The binder covers a mixed patch on diaminopimelate epimerase from Cyanophyceae: a short helix carrying two glutamates, a strand near the start of the chain, and the loops around them, with hydrophobic side chains in between. The binder is a 123-residue nanobody, which meets this surface with its three variable loops (CDR1 to CDR3) and part of its framework.

Target sequence: MSARLTPRLSFHKYQGLGNDFILVDNRWQSQPCLSPEEAVALCDRRFGVGADGVIFLLPGQEGADFSMRLFNSDGSEAEMCGNGIRCLARFLQDLGIPGRDGAYQIHTLAGRIVPQ

Starting nanobody: QVQLVESGGGLVQAGGSLRLSCAASGATFSNLPMTWFRQAPGKEREFVAAVGTGGGSTTYLPSVKGRFTISRDNAKNTVYLQMSSLKPEDTAVYYCGGLELDTEEPGTAYLYWGQGTQVTVSS

Predicted starting complex, target first:
Amino acid sequence: MSARLTPRLSFHKYQGLGNDFILVDNRWQSQPCLSPEEAVALCDRRFGVGADGVIFLLPGQEGADFSMRLFNSDGSEAEMCGNGIRCLARFLQDLGIPGRDGAYQIHTLAGRIVPQ
Amino acid sequence: QVQLVESGGGLVQAGGSLRLSCAASGATFSNLPMTWFRQAPGKEREFVAAVGTGGGSTTYLPSVKGRFTISRDNAKNTVYLQMSSLKPEDTAVYYCGGLELDTEEPGTAYLYWGQGTQVTVSS
């Protein structure tokens, strides 16, 4: 990487059943790439992108295909969110990643979830 | 586009101190949070500390809390990491990162980081 290039990740919004989320392809490391402060700033509807939270698509663990972490717009972390997991499944489809037998095995802080 | 340059790394004995600096240039630095990460050989990049837009909100990796202090000087477009009571396990390349909002594609943002500065703590 040249001295003039700044590595970057882009973020895009998804919606599900009255919530909107910023989805991040974070498969290059096992921990969220944003701090709670960064999630708050991104979620700010006036000065940021605007969302109810940020969802990180992470490498799988404990046999799951992927992992999910979610920071709410106030910086707190949710263990699971049904609307969020649906958005993650759509994000995976948009990334061109097929489900195993039509489904994704997702590790979350609340346990294993299998969205379609 | 924001450019970040880290400095202040070096070799230091255990128990010593270093102050890292992250100089930022570009359109959007002063209104966004800033973060320090570190990466040791063979390990994943690890969050160290973050400071919110106004400088009042800070978050620290538990193993560095009480030893490291993050701060920002928006007039100088600079973020600092004051490190004290350094341990060999703090040895890593330290990176400064930040957010940039895309003014041409509303609703888009970028996370970016610099080239890093090496900190080596000898026992």

Numbering runs sequentially along each chain and follows no antibody scheme. Residues belong to the nanobody unless marked as the target's. Every structure and outcome here is a prediction, with no binding measurement behind it. Each candidate is made from, and compared with, the best design so far, called the parent sequence.

## Positions 35 and 110

What does T35S/Y110M do, given that Thr35 in CDR1 hydrogen-bonds to target Glu38 and Tyr110 in CDR3 rests against target Arg8? The candidate scores far below the parent sequence, and the model cannot place it reliably. Either substitution could have removed needed support.

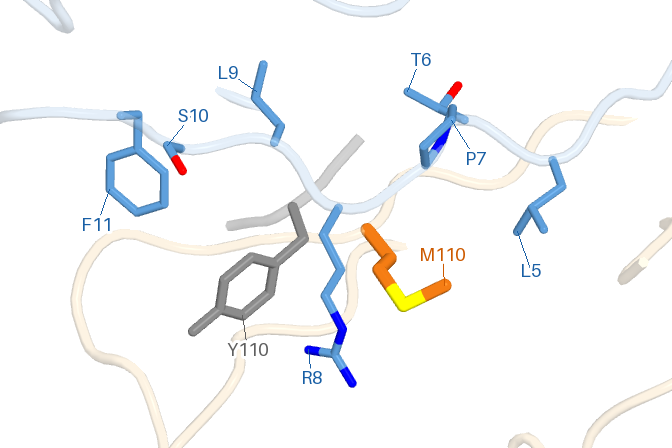
Y110M near target Pro7, Arg8 and Leu9, with the old side chain gray, the new one orange and target residues blue. In every panel, a dashed line is a polar contact in that particular model; only those that persist from model to model count as bonds in the text.

## Positions 99 and 109

In CDR3, Leu99 lies against target Leu42 and Ala109 against target Phe11, so how does L99N/A109Y fare? It is predicted to bind far worse, with no dependable pose. A polar amide may suit the hydrophobic surface poorly, or the tyrosine may lack room.

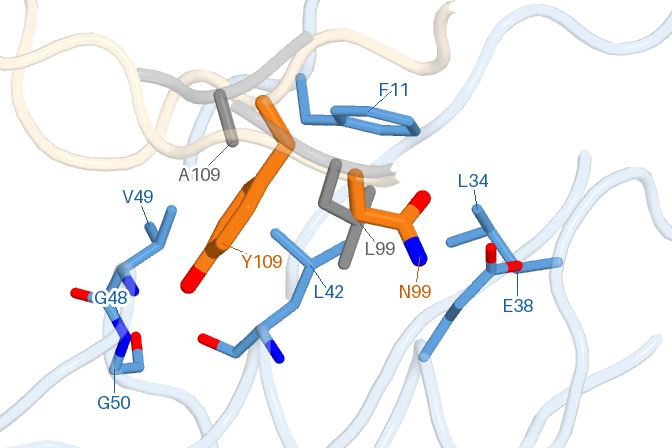
L99N/A109Y laid onto the parent's pose, near target Phe11 and Leu42.

## Positions 99 and 101

What about L99E/L101W, which replaces the leucine on target Leu42 and the one on target Gly48 and Val49? By the model, this candidate is much less likely to bind, and its placement is uncertain. Glutamate could be repelled by target Glu38, while tryptophan could crowd the loop.

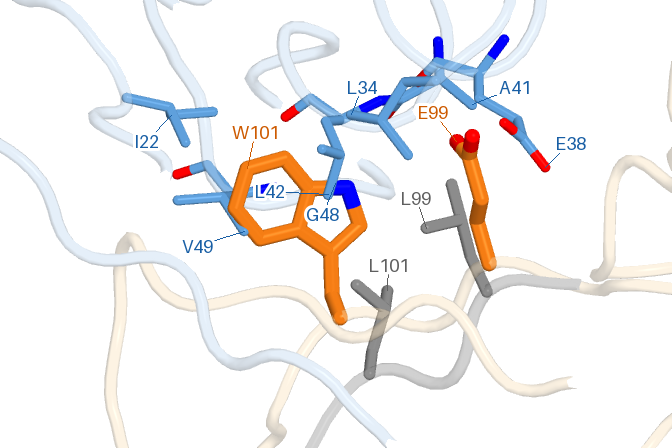
L99E/L101W laid onto the parent's pose, near target Glu38, Leu42 and Val49.

## Positions 50 and 97

Ala50 in CDR2 only grazes target Ser35 and Glu37, and Gly97 in CDR3 hardly reaches target Glu38. What follows from A50P/G97R? It comes out ahead in the prediction and becomes the parent sequence.

Arg97 forms a salt bridge with target Glu38 and a hydrogen bond to the backbone of target Cys33. The pose shifts, with Pro50 against target Glu37 and Leu101 reaching target Leu42. Pairing a positive charge with the acidic helix plausibly helps, though the two substitutions are not tested separately.

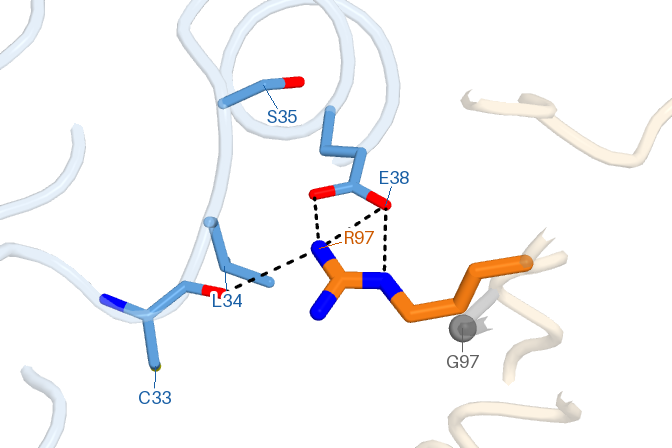
G97R beside target Cys33 and Glu38.

## Positions 99 and 111

Leu99 now leans on target Glu38, and Leu111 in CDR3 shares a backbone hydrogen bond with target Pro7. Where does L99V/L111S land? Far behind in the prediction, without a trustworthy pose. Serine retains the backbone atoms for that bond, so the loss may come from shrinking one or both hydrophobic side chains.

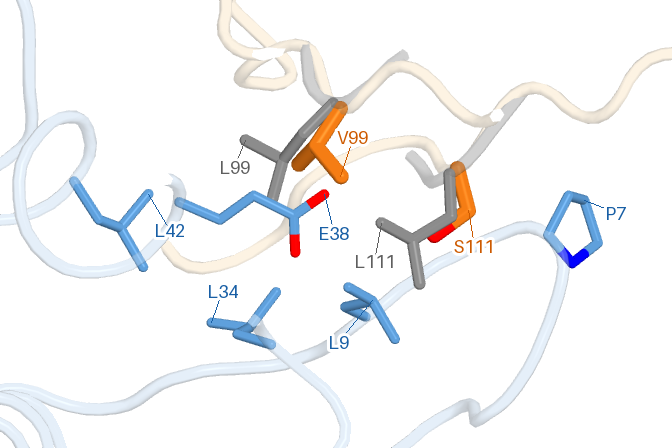
L99V/L111S near target Pro7, Leu34, Glu38 and Leu42.

## Positions 31 and 111

Asn31 in CDR1 has no steady target contact, while Leu111 has its backbone bond to target Pro7. How does N31L/L111S compare? It is a much poorer predicted binder, with no settled position on the target. Suspicion falls on L111S, shared with the previous candidate, although it never appears alone.

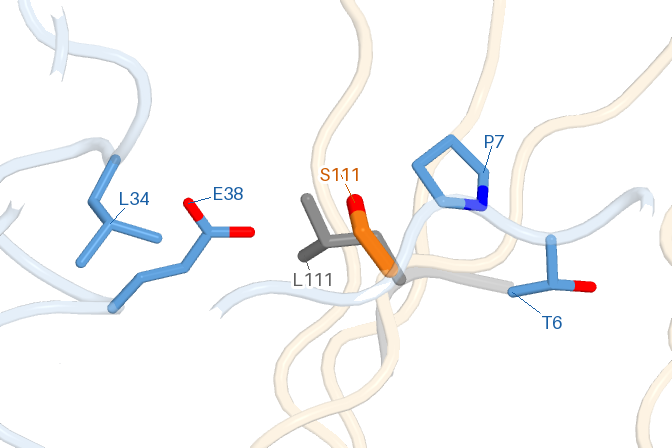
L111S near target Pro7 and Leu34.

## Positions 35 and 107

What happens with T35R/G107Y, when Thr35 only brushes target Ser35 and Glu38, and Gly107 in CDR3 pairs its backbone with target Phe11? The candidate is predicted to bind far worse.

Arg35 makes a salt bridge with target Glu38 and a hydrogen bond to the backbone of target Glu37. Tyr107 keeps the backbone pairing and touches target Phe11, Lys13 and Val49. However, the pose shifts and Thr59 loses its backbone hydrogen bond to target Glu37, so accommodating the larger side chains may cost more than their contacts return.

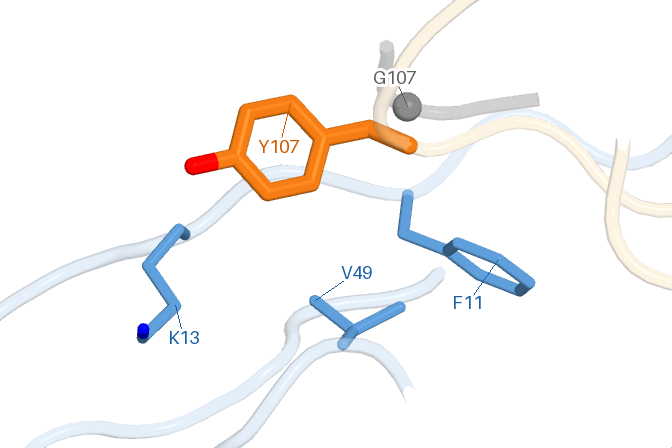
G107Y with target Phe11, Lys13 and Val49.

## Positions 33 and 107

Pro33 in CDR1 skims target Glu38 and Ala41, and Gly107 bonds to the backbone of target Phe11. What does P33A/G107L change? It scores below the parent sequence.

Ala33 just reaches target Glu38, and Leu107 keeps the bond while lying against target Phe11 and Lys13. Ala109 gains contact with target Phe11, but Leu101 loses it, and Thr108 leaves target Arg8. A side chain at 107 may disturb the rest of CDR3.

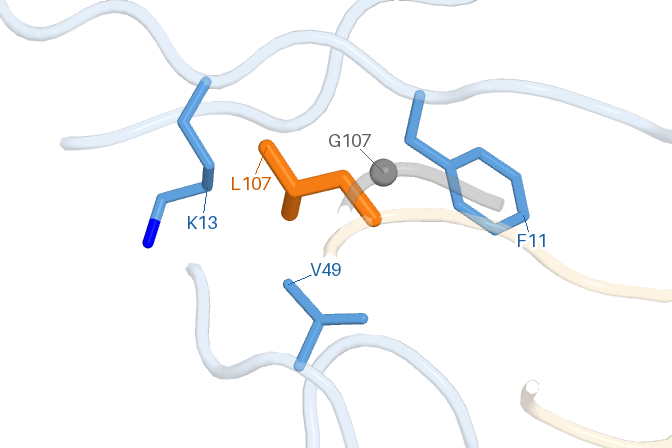
G107L with target Phe11, Lys13 and Val49.

## Positions 50 and 111

With Pro50 against target Glu37 and Leu111 bonded to the backbone of target Pro7, how does P50A/L111F do? It is a better predicted binder and takes over as the parent sequence.

The restored Ala50 still touches target Glu37, which gains a hydrogen bond from Ser57. Phe111 keeps the backbone bond and settles against target Pro7, Leu9 and Leu34. Its ring probably fills this hydrophobic patch more fully than leucine does, and Pro50 appears dispensable.

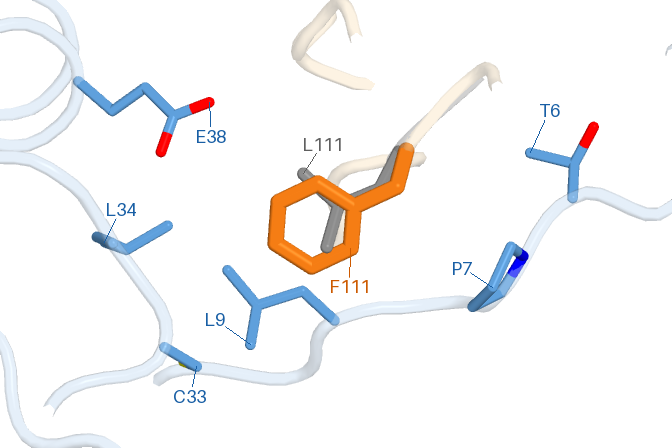
L111F among target Pro7, Leu9 and Leu34.

## Positions 51 and 58

In CDR2, Val51 scarcely meets target Glu37, while Thr58 hydrogen-bonds to it through its backbone. What comes of V51Y/T58H? The candidate falls behind in the prediction. Both new residues only graze that glutamate, and Thr59 loses contact with target Pro36, so the added bulk may unsettle CDR2.

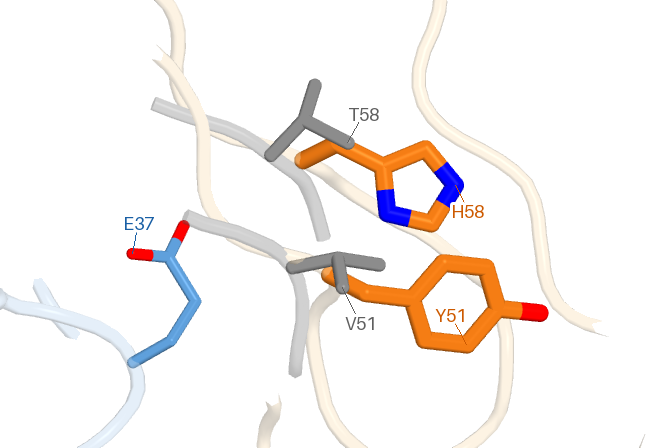
V51Y/T58H near target Glu37.

## Positions 58 and 110

How does T58L/Y110K fare, replacing Thr58, with its backbone bond to target Glu37, and Tyr110, which rests on target Arg8? By the model it is more likely to bind, and both substitutions carry forward.

Leu58 hardly touches target Glu37, and Lys110 hardly touches target Pro7. The gains lie elsewhere: Glu105 forms a salt bridge with target Arg8, and framework Glu44 engages target Gln29 and the backbone of target Ser30. The benefit seems indirect, since the new side chains' own contacts do not explain it.

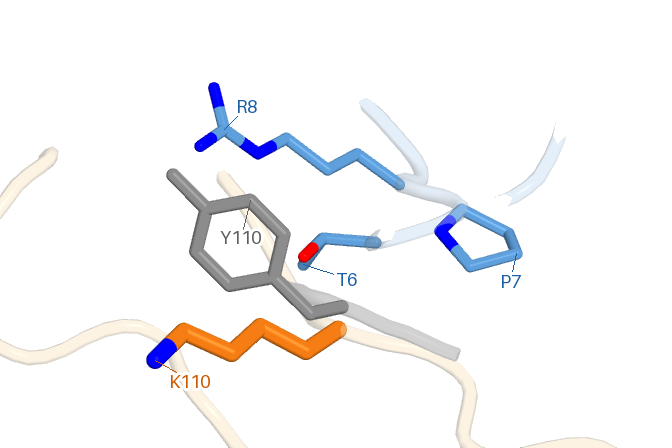
Y110K near target Thr6, Pro7 and Arg8.

## Positions 33 and 58

Pro33 now sits against target Glu37, Glu38 and Ala41, with Leu58 at the fringe of target Glu37. What is the effect of P33H/L58K? It scores far below the parent sequence.

His33 retains only target Ala41, Lys58 forms no salt bridge with target Glu37, and Thr35 loses its hold on target Ser35. Histidine may fit the helix less closely than compact proline.

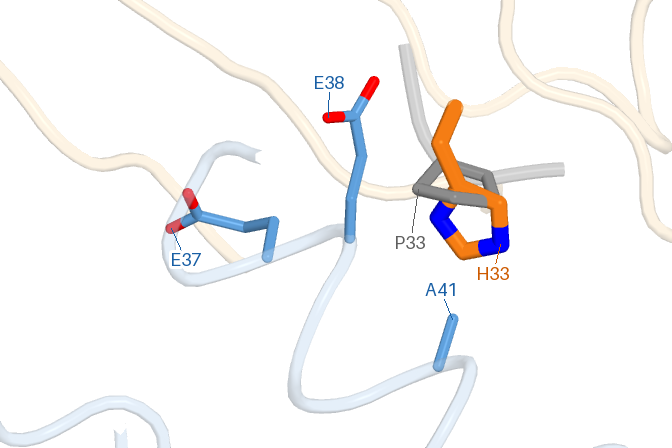
P33H beside target Glu37, Glu38 and Ala41.

## Positions 109 and 111

Ala109 pairs its backbone with target Leu9, and Phe111 covers target Pro7, Leu9 and Leu34. Where does A109L/F111Y stand? It is a poorer predicted binder.

Both backbone bonds survive. Leu109 reaches target Leu9, Phe11, Leu34 and Leu42, while Tyr111 loses target Leu34. The larger residues may compete for space, or the hydroxyl may be unwelcome among hydrophobic neighbours.

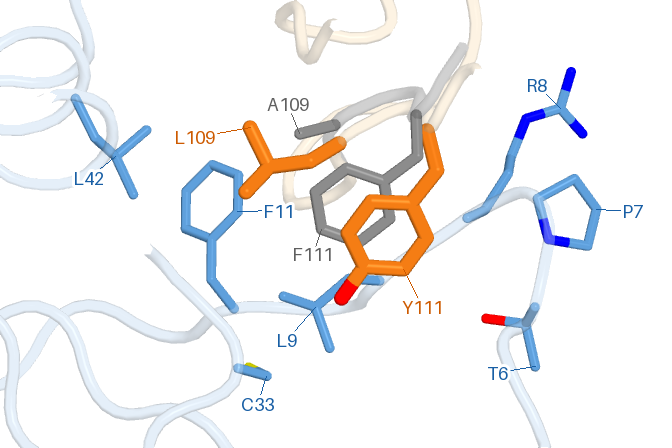
A109L/F111Y near target Pro7, Leu9, Phe11 and Leu42.

## Positions 52 and 97

What does G52Y/R97W do, when Gly52 in CDR2 brushes target Glu37 and Arg97 bonds to target Cys33 and Glu38? It comes out far behind in the prediction, with no reliable pose. Tryptophan cannot replace the salt bridge, a likely cost, though tyrosine at 52 could also clash.

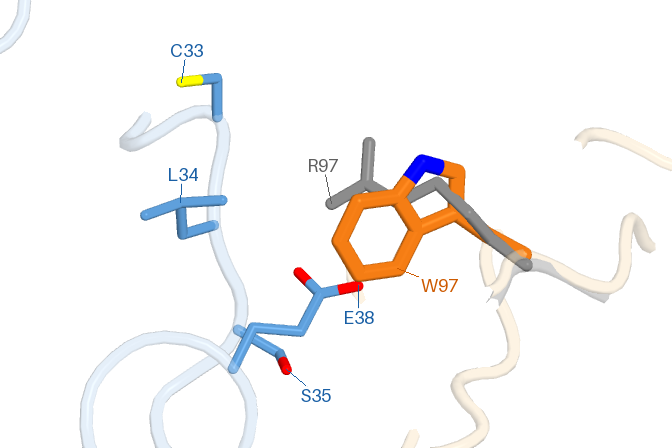
R97W laid onto the parent's pose, near target Cys33 and Glu38.

## Positions 101 and 109

Leu101 nestles among target Phe11, Leu42, Gly48 and Val49, and Ala109 bonds to the backbone of target Leu9. How about L101M/A109S? The model rates it much less likely to bind.

Ser109 keeps the bond, but Met101 loses target Phe11, Thr35 leaves target Ser35, and Lys110 approaches the like-charged target Arg8. Leucine's branched shape may matter, as may keeping position 109 from becoming too polar.

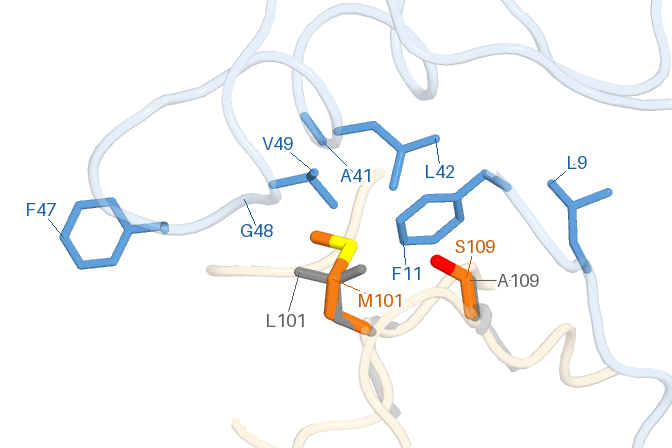
L101M/A109S near target Leu9, Phe11, Leu42 and Val49.

## Positions 99 and 105

With Leu99 on target Glu38 and Leu42, and Glu105 salt-bridged to target Arg8, what does L99Y/E105Q bring? It is predicted to bind far worse.

Tyr99 adds contact with target Leu34, but Gln105 scarcely reaches target Arg8, and Thr108 loses it too. The missing charge pair is a plausible cause, as is crowding by the tyrosine.

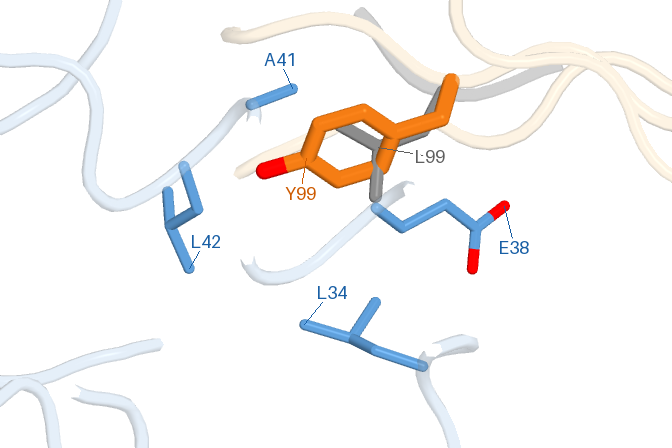
L99Y among target Leu34, Glu38 and Leu42.

## Positions 52 and 109

Gly52 grazes target Glu37, and Ala109 pairs with the backbone of target Leu9. How does G52S/A109T compare? It scores about level with the parent sequence, which is kept. Ser52 remains peripheral, while Thr109 holds the bond and adds contact with target Leu9. Both modest enlargements seem to be tolerated.

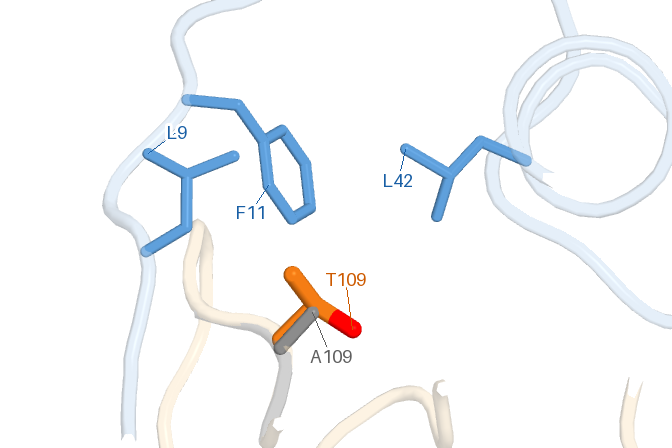
A109T near target Leu9, Phe11 and Leu42.

## What this target wants

The best design is T58L/G97R/Y110K/L111F. It is a far better predicted binder than the starting nanobody, and its interface is modelled with confidence.

Final sequence: QVQLVESGGGLVQAGGSLRLSCAASGATFSNLPMTWFRQAPGKEREFVAAVGTGGGSLTYLPSVKGRFTISRDNAKNTVYLQMSSLKPEDTAVYYCRGLELDTEEPGTAKFYWGQGTQVTVSS

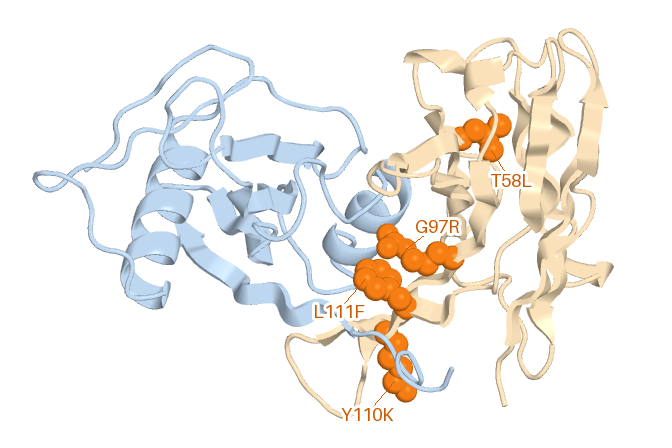
The final complex, with the target pale blue, the nanobody pale orange and side chains that differ from the start as orange spheres.

The predictions favor a CDR3 that runs along the target's strand, with Gly107, Ala109 and Phe111 making backbone hydrogen bonds to target Phe11, Leu9 and Pro7. Leu99, Leu101 and Phe111 cover the hydrophobic surface, while Arg97 and Glu105 supply opposite charges for target Glu38 and Arg8. Around the helix, the model prefers compact Pro33 and small hydrogen-bonding residues at 35, 57 and 59, supported by framework Glu44 and Phe47.

Because substitutions come in pairs, the warnings are inferences. The predictions argue against bulk at 35 or 107, serine or tyrosine at 111, replacing the leucines at 99 and 101, and giving up either salt bridge. They favor side chains that fit while preserving neighbouring contacts, since several candidates touch more of the target locally and still score lower.